The binder covers a broad surface of the SseB protein N-terminal domain-containing protein, running across exposed strands, the loops beside them and neighboring helices.

Target sequence: MYGYPQEPPPSQVANPALSDAIRAFTGGVMGPEDFYTVFNSAKIYCPRGEQPGFLALHDTPEPVIPMFSSLTELRAYSGEESRYFTVTGGEVLDLLPTGYGIVLDIEGEHRIVFDAKAIEQMTAYAMQRLYGA

Starting binder: QERMSLRGRMSERSLEILEEISNYKLKEYDVPFNAERIKEIKEAAHSGDAASEAEAAEARERFERLKRIISELARESPASESFKALLEFVFQ

Predicted structure:
Amino acid sequence: MYGYPQEPPPSQVANPALSDAIRAFTGGVMGPEDFYTVFNSAKIYCPRGEQPGFLALHDTPEPVIPMFSSLTELRAYSGEESRYFTVTGGEVLDLLPTGYGIVLDIEGEHRIVFDAKAIEQMTAYAMQRLYGA
Amino acid sequence: QERMSLRGRMSERSLEILEEISNYKLKEYDVPFNAERIKEIKEAAHSGDAASEAEAAEARERFERLKRIISELARESPASESFKALLEFVFQ
């Protein structure tokens, strides 16, 4: 029995994957504007509770919500049967409660925190990019 | 011996948070989606104040994406009064 379907070649260069962008940004080779571009359109995996919202970490120095660049990273944190939902990075900025930061890939080799002030800066950059403000 | 270049990309506060959350023992709590932001996005989608047609279309599309996310999540949590209230607001 022969195995996998053949994967088609890409027809053009896609944006870097979010995990690659986290690595490149923390490694100092990607700037904040380029990181935002990748983050904005990336699929973000979020642990799911029973209410319309996010699951935040208890007892952190500031409020922070764990989110993930992949299902693999989510499962490393939440376990194999954990419920989740997906949104883009831009939708994260639309839905994130005021005063909260995020941590991407908390269990991963390349993880990053954007505190609440960094989130405000990303949101301001997003508005400038859309409306010239 | 300069070792600050890579860590200078994150704020000092972000680095403090990162060091504290390296422990798997942290518990979680529910925090609601940003109701004020959702209201603003809804209002922007219906406003006549956009500087260009492209900006107006983006505002409408942004709200349509938000409605889809909320609808999908609400469908999967049919007993939640909080999801029912949020869904009613966005389709009002």

All structures and binding effects here come from computation; none is measured in a laboratory. Each design adds substitutions to the binder that is best so far and is compared with it.

## Design 1

What does E28D/Y29F/E55P/E76L do to the starting binder?

Prediction: Binding is essentially unchanged, so the start is kept. In the binder's strand, the shorter Asp28 loses a hydrogen bond to target Tyr77. Phe29 loses one to target Tyr100 but keeps its backbone pairing with target Ala56. Leu76 still lies against target Arg48, without the salt bridge. These polar contacts appear dispensable.

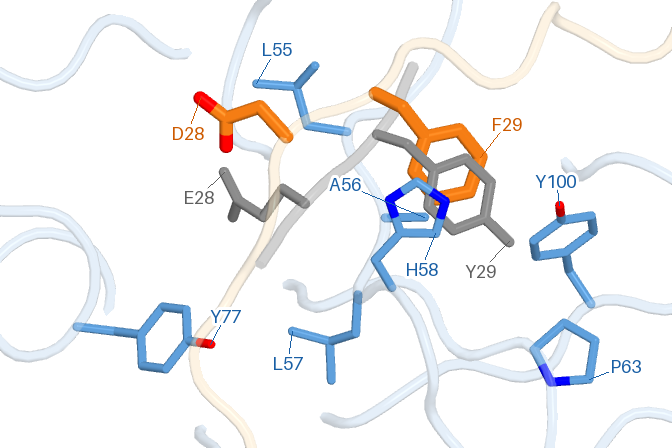
Y29F and E28D near target Ala56, Tyr77 and Tyr100, with old side chains gray, new ones orange and target residues blue. Each close-up shows one of several predicted models, with close polar atoms joined by dashes; the discussion ignores those that don't recur across predictions.

## Design 2

How does S14T/Y29L/F33Y/S82R fare?

Prediction: Binding is greatly reduced, and no reliable bound structure emerges. In the start, binder Tyr29 lies along target Ala56 to His58, and binder Phe33 sits among target Phe54, Phe85 and Leu95. Removing the first ring or adding a hydroxyl to the second could disturb this packing, but the cause cannot be isolated.

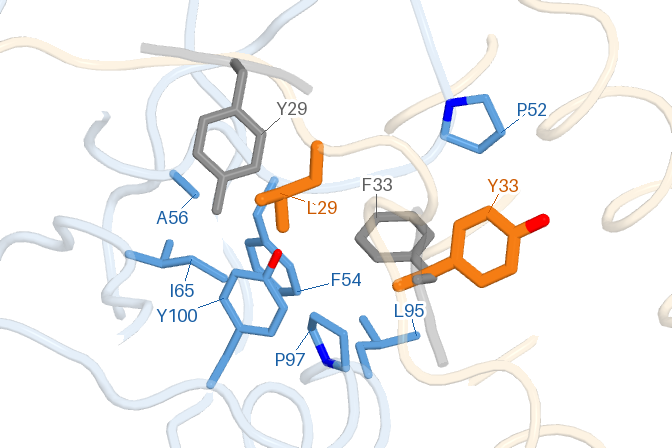
Y29L and F33Y, laid onto the earlier pose, near target Phe54, Ala56 and Leu95.

## Design 3

What follows from E28P/Y29K/N34Q/L73D?

Prediction: These substitutions are expected to hurt badly, leaving the binder's placement uncertain. Proline lacks a backbone NH and may distort the strand that pairs with the target. Lys29 and Asp73 also put charges where the binder had packed against target Leu57 and Phe85, respectively. Any of these could contribute.

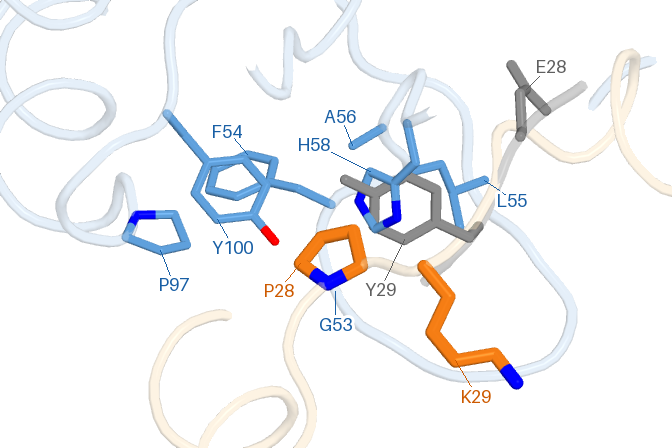
Y29K and E28P near target Leu55, Ala56 and Tyr100.

## Design 4

What is the effect of R9G/M10A/R62D/F83Y?

Prediction: The set is strongly deleterious. Asp62, in the binder's third helix, replaces a salt bridge to target Asp94 with a like charge, a plausible source of repulsion. In the opening loop, Gly9 and Ala10 give up packing on target Phe25 and Ile112. Binder Tyr83 preserves the old contacts with target Gln51 and Pro52.

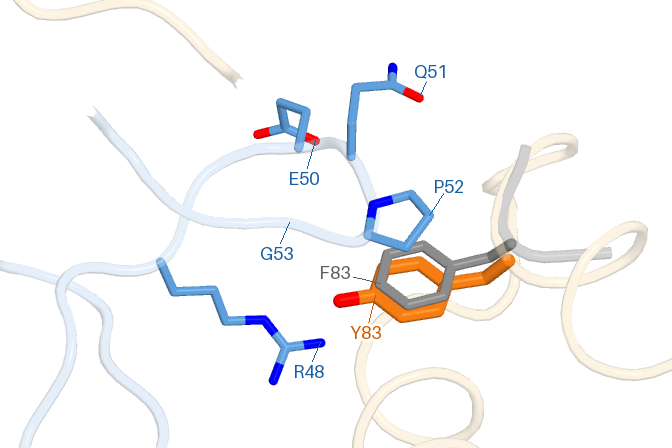
F83Y beside target Gln51 and Pro52.

## Design 5

How does binding respond to E16M/R62S/F83L?

Prediction: Binding is reduced. Binder Ser62 is too short to replace the salt bridge to target Asp94, and although binder Arg37 forms one instead, it apparently does not compensate. Binder Leu83 keeps target Pro52 but loses Gln51. Position 16 only grazes the target with either side chain.

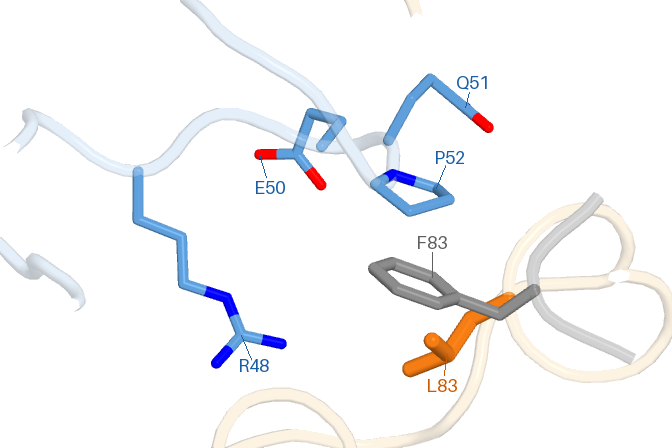
F83L near target Gln51 and Pro52.

## Design 6

Does R9G/D30N/E55K/F83Y help or hurt?

Prediction: It is expected to hurt. Binder Asn30 and Lys55 gain hydrogen bonds to the backbone of target Pro52 and Leu130, respectively. However, binder Gly9 sheds the arginine's contacts, Tyr83 loses target Gln51, and binder Val31 slips off target Phe54. These mixed changes identify no single cause.

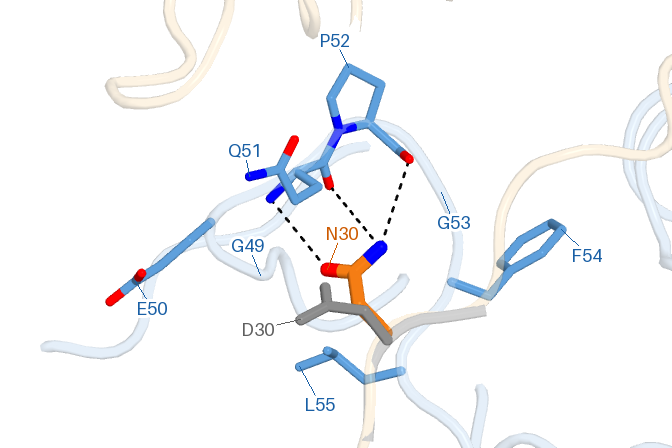
D30N near target Gln51, Pro52 and Leu55.

## Design 7

What happens with E2L/R9G/E20H/E76Q?

Prediction: Binding is improved, and this becomes the best design so far. Binder Glu2 had no lasting contact, whereas Leu2 packs against target Pro32, Met122 and Tyr125. In the first helix, His20 adds a hydrogen bond to the backbone of target Asp59 and lies against target Thr60 and Pro61. Binder Gln76 trades its salt bridge with target Arg48 for a hydrogen bond. The gains may outweigh the contacts lost with Arg9, though none is tested alone.

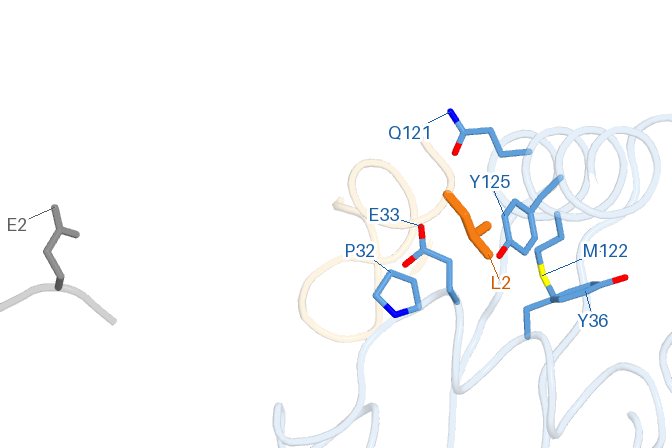
E2L near target Pro32, Met122 and Tyr125, with the old binder laid onto the new pose.

## Design 8

With those four substitutions carried forward, what does R13E/F33L/E55Q do?

Prediction: The set is neutral and is not kept. Binder Glu13 loses the salt bridge to target Glu62 and sits near the like charge of target Asp115. Binder Leu33 loses target Pro52 and Phe85 but still meets Phe54 and Leu95, so a smaller hydrophobic side chain may suffice. The contacts do not explain why the charge reversal is tolerated.

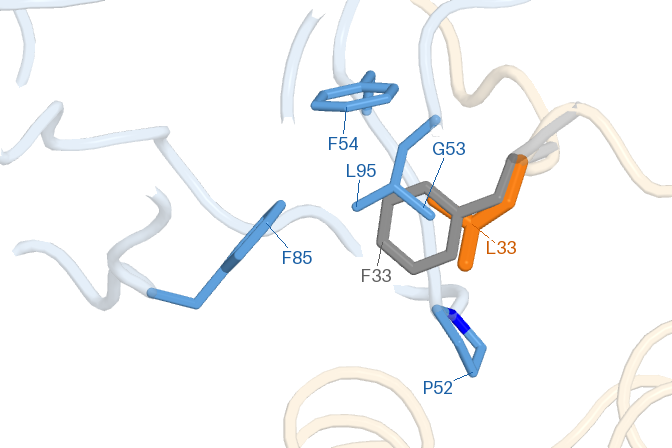
F33L among target Phe54, Phe85 and Leu95.

## Design 9

How does D30Y/R37H/E55D compare?

Prediction: Binding stays about the same, and the set is dropped. Binder Tyr30 extends the contact with target Gln51 to Pro52 and Gly53, while His37 exchanges packing on target Asp94 for a hydrogen bond to its backbone. Binder Asp55 still touches target Tyr131. More contact need not mean a better design.

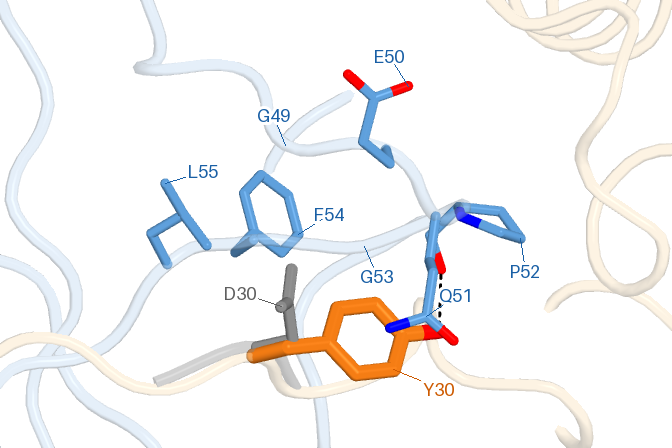
D30Y along target Gln51, Pro52 and Gly53.

## Design 10

What comes of Q1T/S22A/L26Y/Q76K?

Prediction: Affinity is effectively unchanged, so nothing carries forward. Binder Tyr26 reaches beyond target Leu57 to Tyr77 and Ile106 and hydrogen-bonds to target Glu107. Meanwhile, binder Ala22 loses a hydrogen bond to target Arg111, and Lys76 brings a positive charge near target Arg48. Gains and losses may cancel.

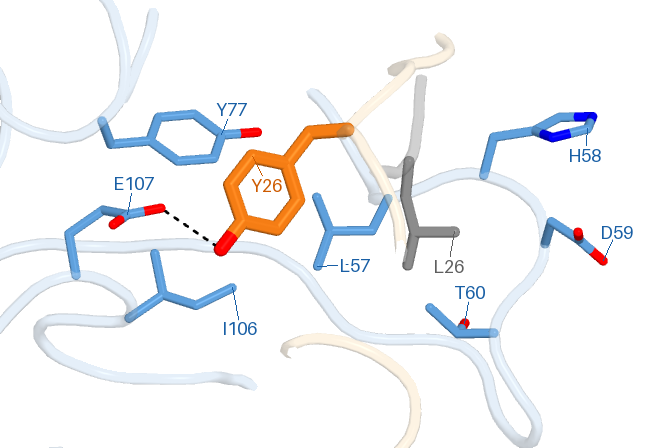
L26Y near target Leu57, Tyr77, Ile106 and Glu107.

## Design 11

What is expected from E55K/E58V/F83Y?

Prediction: These substitutions are expected to enhance affinity, giving a new best design so far. Binder Val58 packs on both target Leu130 and Tyr131, where glutamate met only Leu130; a nonpolar side chain plausibly suits this helical patch. Nearby, binder Arg62 gains packing on target Met127 and a hydrogen bond to Tyr131. Lys55 and Tyr83 keep their predecessors' contacts. Both also appear in design 6, which makes Val58 an appealing but unproven explanation.

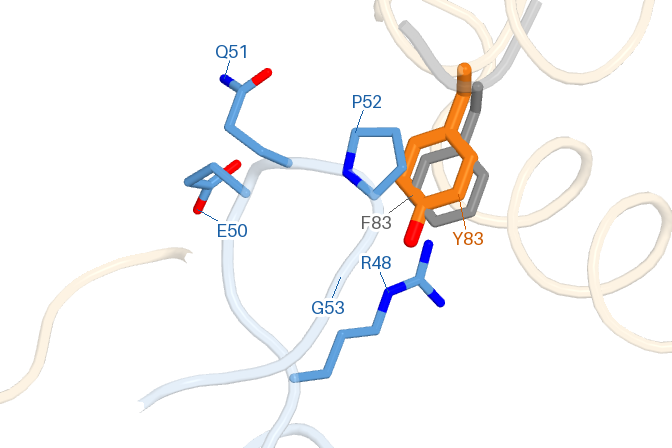
F83Y next to target Gln51 and Pro52.

## Design 12

Building on design 11, what does M4L/E28R/L73E do?

Prediction: It makes no appreciable difference to binding and is set aside. Binder Arg28 keeps the packing on target Leu55 and Tyr77 without the hydrogen bond. Binder Glu73 forms a salt bridge with target Arg48, but binder Gln76 and Ser77 lose their hydrogen bonds to that arginine, suggesting a mere exchange of partners.

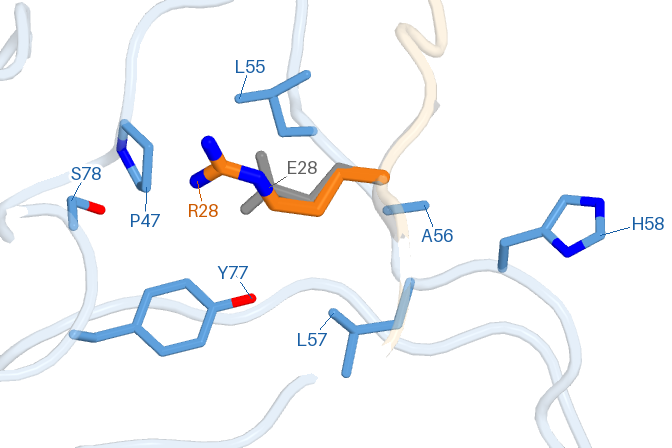
E28R beside target Leu55 and Tyr77.

## Design 13

How does L6V/S14T/H20E/K55F affect binding?

Prediction: Binding is reduced. Binder Thr14 loses serine's hydrogen bonds to the backbone of target Val113 and Asp115, bonding to target Glu62 instead; its extra methyl may fit poorly against this strand. Binder Glu20 gives up the histidine's hydrogen bond to target Asp59, and Val6 withdraws from target Pro32 and Met122.

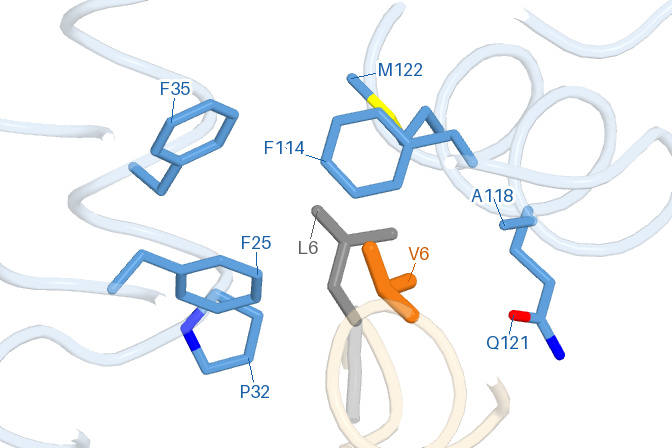
L6V near target Phe25, Pro32, Phe114 and Met122.

## Design 14

What results from R7K/S14V/E28D?

Prediction: The combination is expected to reduce affinity. Binder Val14 still touches target Val113 but makes none of serine's hydrogen bonds, and neighboring Ser11 loses its bond to target Asp115. Binder Asp28 loses target Tyr77, as it does without penalty in design 1, and position 7 has little contact to lose. Suspicion therefore falls on the branched side chain at 14.

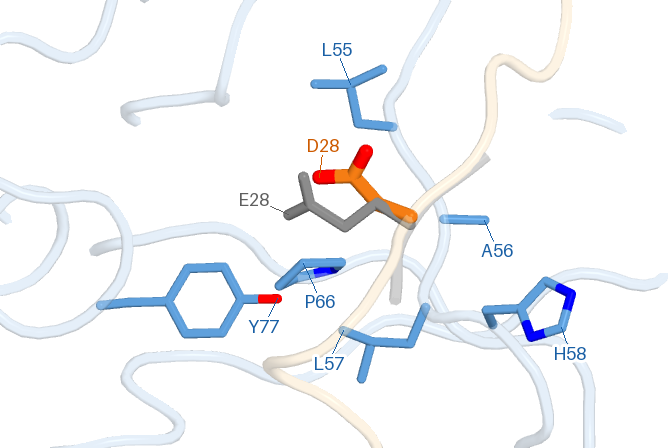
E28D near target Leu55 and Tyr77.

## Design 15

Where does S5D/V31N/R62Y/S82A leave the binder?

Prediction: Binding is sharply reduced. Binder Val31 had paired with the backbone of target Phe54 and packed among Phe54, Ile65, Pro97 and Tyr100. Asn31 retains only Tyr100, suggesting that a polar amide is ill suited to this hydrophobic site. Binder Tyr62 also replaces the salt bridge to target Asp94 with a hydrogen bond, and Ala82 loses target Gln51 and Pro52.

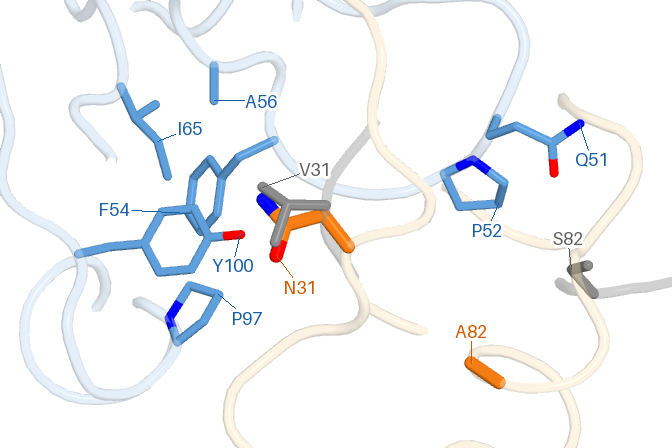
V31N and S82A with target Gln51, Pro52, Phe54, Ile65 and Tyr100.

## Design 16

What does S5A/S22F/N34Y bring?

Prediction: It is deleterious. Binder Asn34 had hydrogen-bonded to target Thr98 and the backbone of Leu96. Tyr34 packs on the same loop but loses both bonds, perhaps because a bulky ring cannot mimic a compact amide. Binder Phe22 likewise swaps a hydrogen bond to target Arg111 for packing, so the blame may be shared.

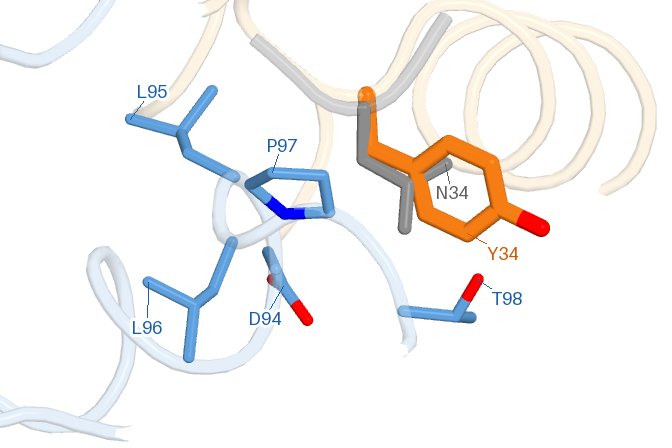
N34Y against target Leu96, Pro97 and Thr98.

## Design 17

What is the outcome of L6A/S14A/E16R/L26A?

Prediction: Binding is about unchanged, and design 11 stays. Binder Ala6 loses target Pro32 and Met122, while Ala26 still touches target Leu57. Binder Ala14 keeps its packing on target Val113 without any hydrogen bonds. Set beside threonine and valine, this suggests that small size matters more at 14 than the hydroxyl.

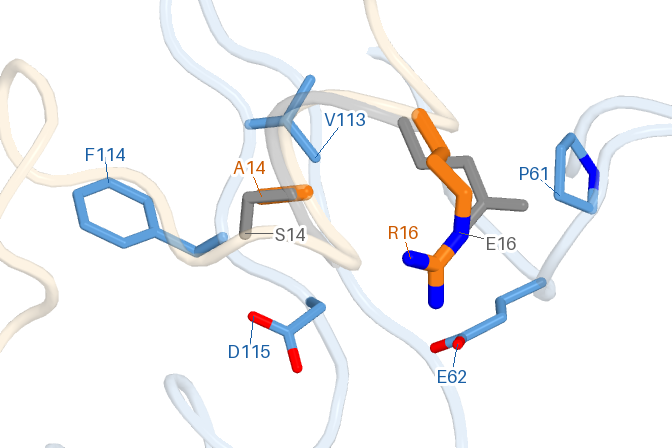
S14A and E16R near target Pro61, Glu62, Val113 and Asp115.

## Design 18

How does V58L/R65N/S82W perform?

Prediction: It is expected to hurt. Binder Leu58 keeps target Leu130 and Tyr131, but the shorter Asn65 pulls away from target Glu91. Binder Trp82 loses the hydrogen bond to target Gln51, and binder Leu73 and Gln76 lose contacts with target Arg48. The large indole may be unsettling this edge of the interface.

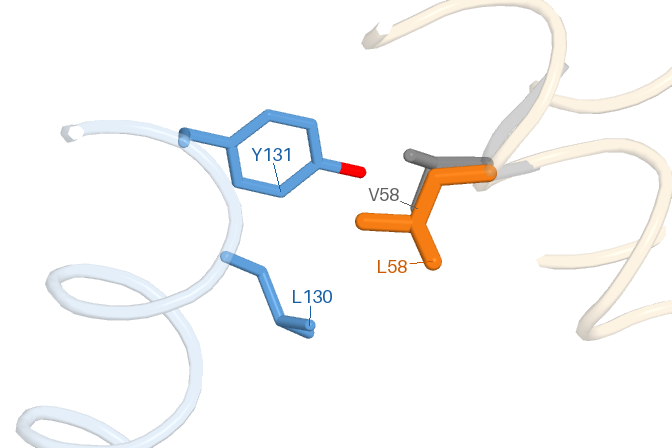
V58L against target Leu130 and Tyr131.

## Design 19

What does D30E/R37L/R62Q/R65K do?

Prediction: Binding is greatly reduced, despite new hydrogen bonds from binder Glu30 to the backbone of target Glu50 and Gln51. Binder Leu37 and Gln62 both let go of target Asp94, and Lys65 shifts from target Glu91 to form a salt bridge there. Binder Asn34 and Ile38 also lose contacts with target Thr98 and Leu95, respectively. The arginines may help hold this region in place in a way that the lysine cannot.

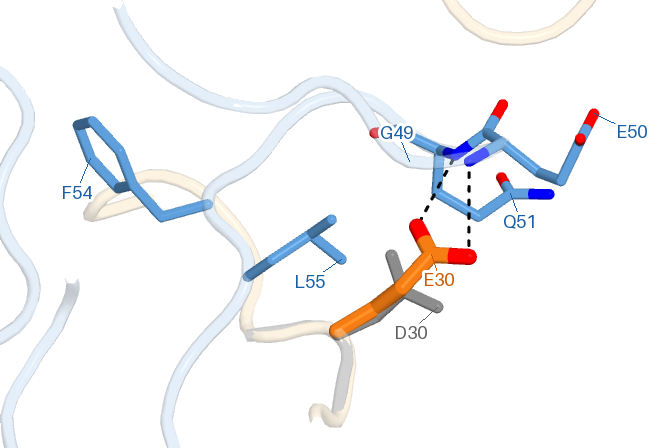
D30E near target Glu50, Gln51 and Leu55.

## What the target wants

The best design overall is design 11, which carries E2L/R9G/E20H/E55K/E58V/E76Q/F83Y and is predicted to bind far better than the start, with a confidently modelled interface.

Final binder: QLRMSLRGGMSERSLEILEHISNYKLKEYDVPFNAERIKEIKEAAHSGDAASEAKAAVARERFERLKRIISELARQSPASESYKALLEFVFQ

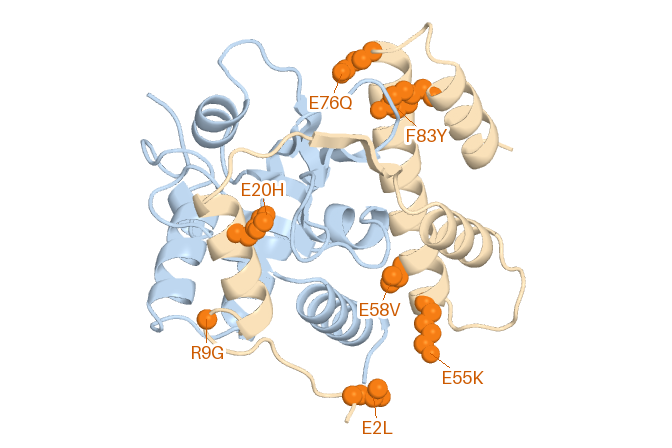
The final complex, with the target pale blue, the binder pale orange and side chains that differ from the start as orange spheres.

Because substitutions come in groups, the preferences at single positions are inferences. The predictions favor a binder strand paired with target Phe54 to His58, with an aromatic ring at binder position 29, valine at 31, and phenylalanine or leucine at 33. Binder Asn34 suits the target loop around Thr98. Arginine is favored at binder position 62, facing target Asp94: every design that replaces it fares worse.

The predictions also favor serine or alanine at binder position 14, against target Val113. His20 beside target Pro61 and Val58 on target Leu130 and Tyr131 each arrive with an improvement. So does Leu2, although the final model shows only a backbone hydrogen bond from it to target Gln128. Binder positions 26, 55 and 76 accept varied side chains.

The changes to avoid are those that accompany weaker predicted binding: branching at binder position 14, proline or a polar replacement for Val31 in the strand, a bulky ring at 34, loss of Ser82 beside target Gln51, and especially a negative charge facing target Asp94.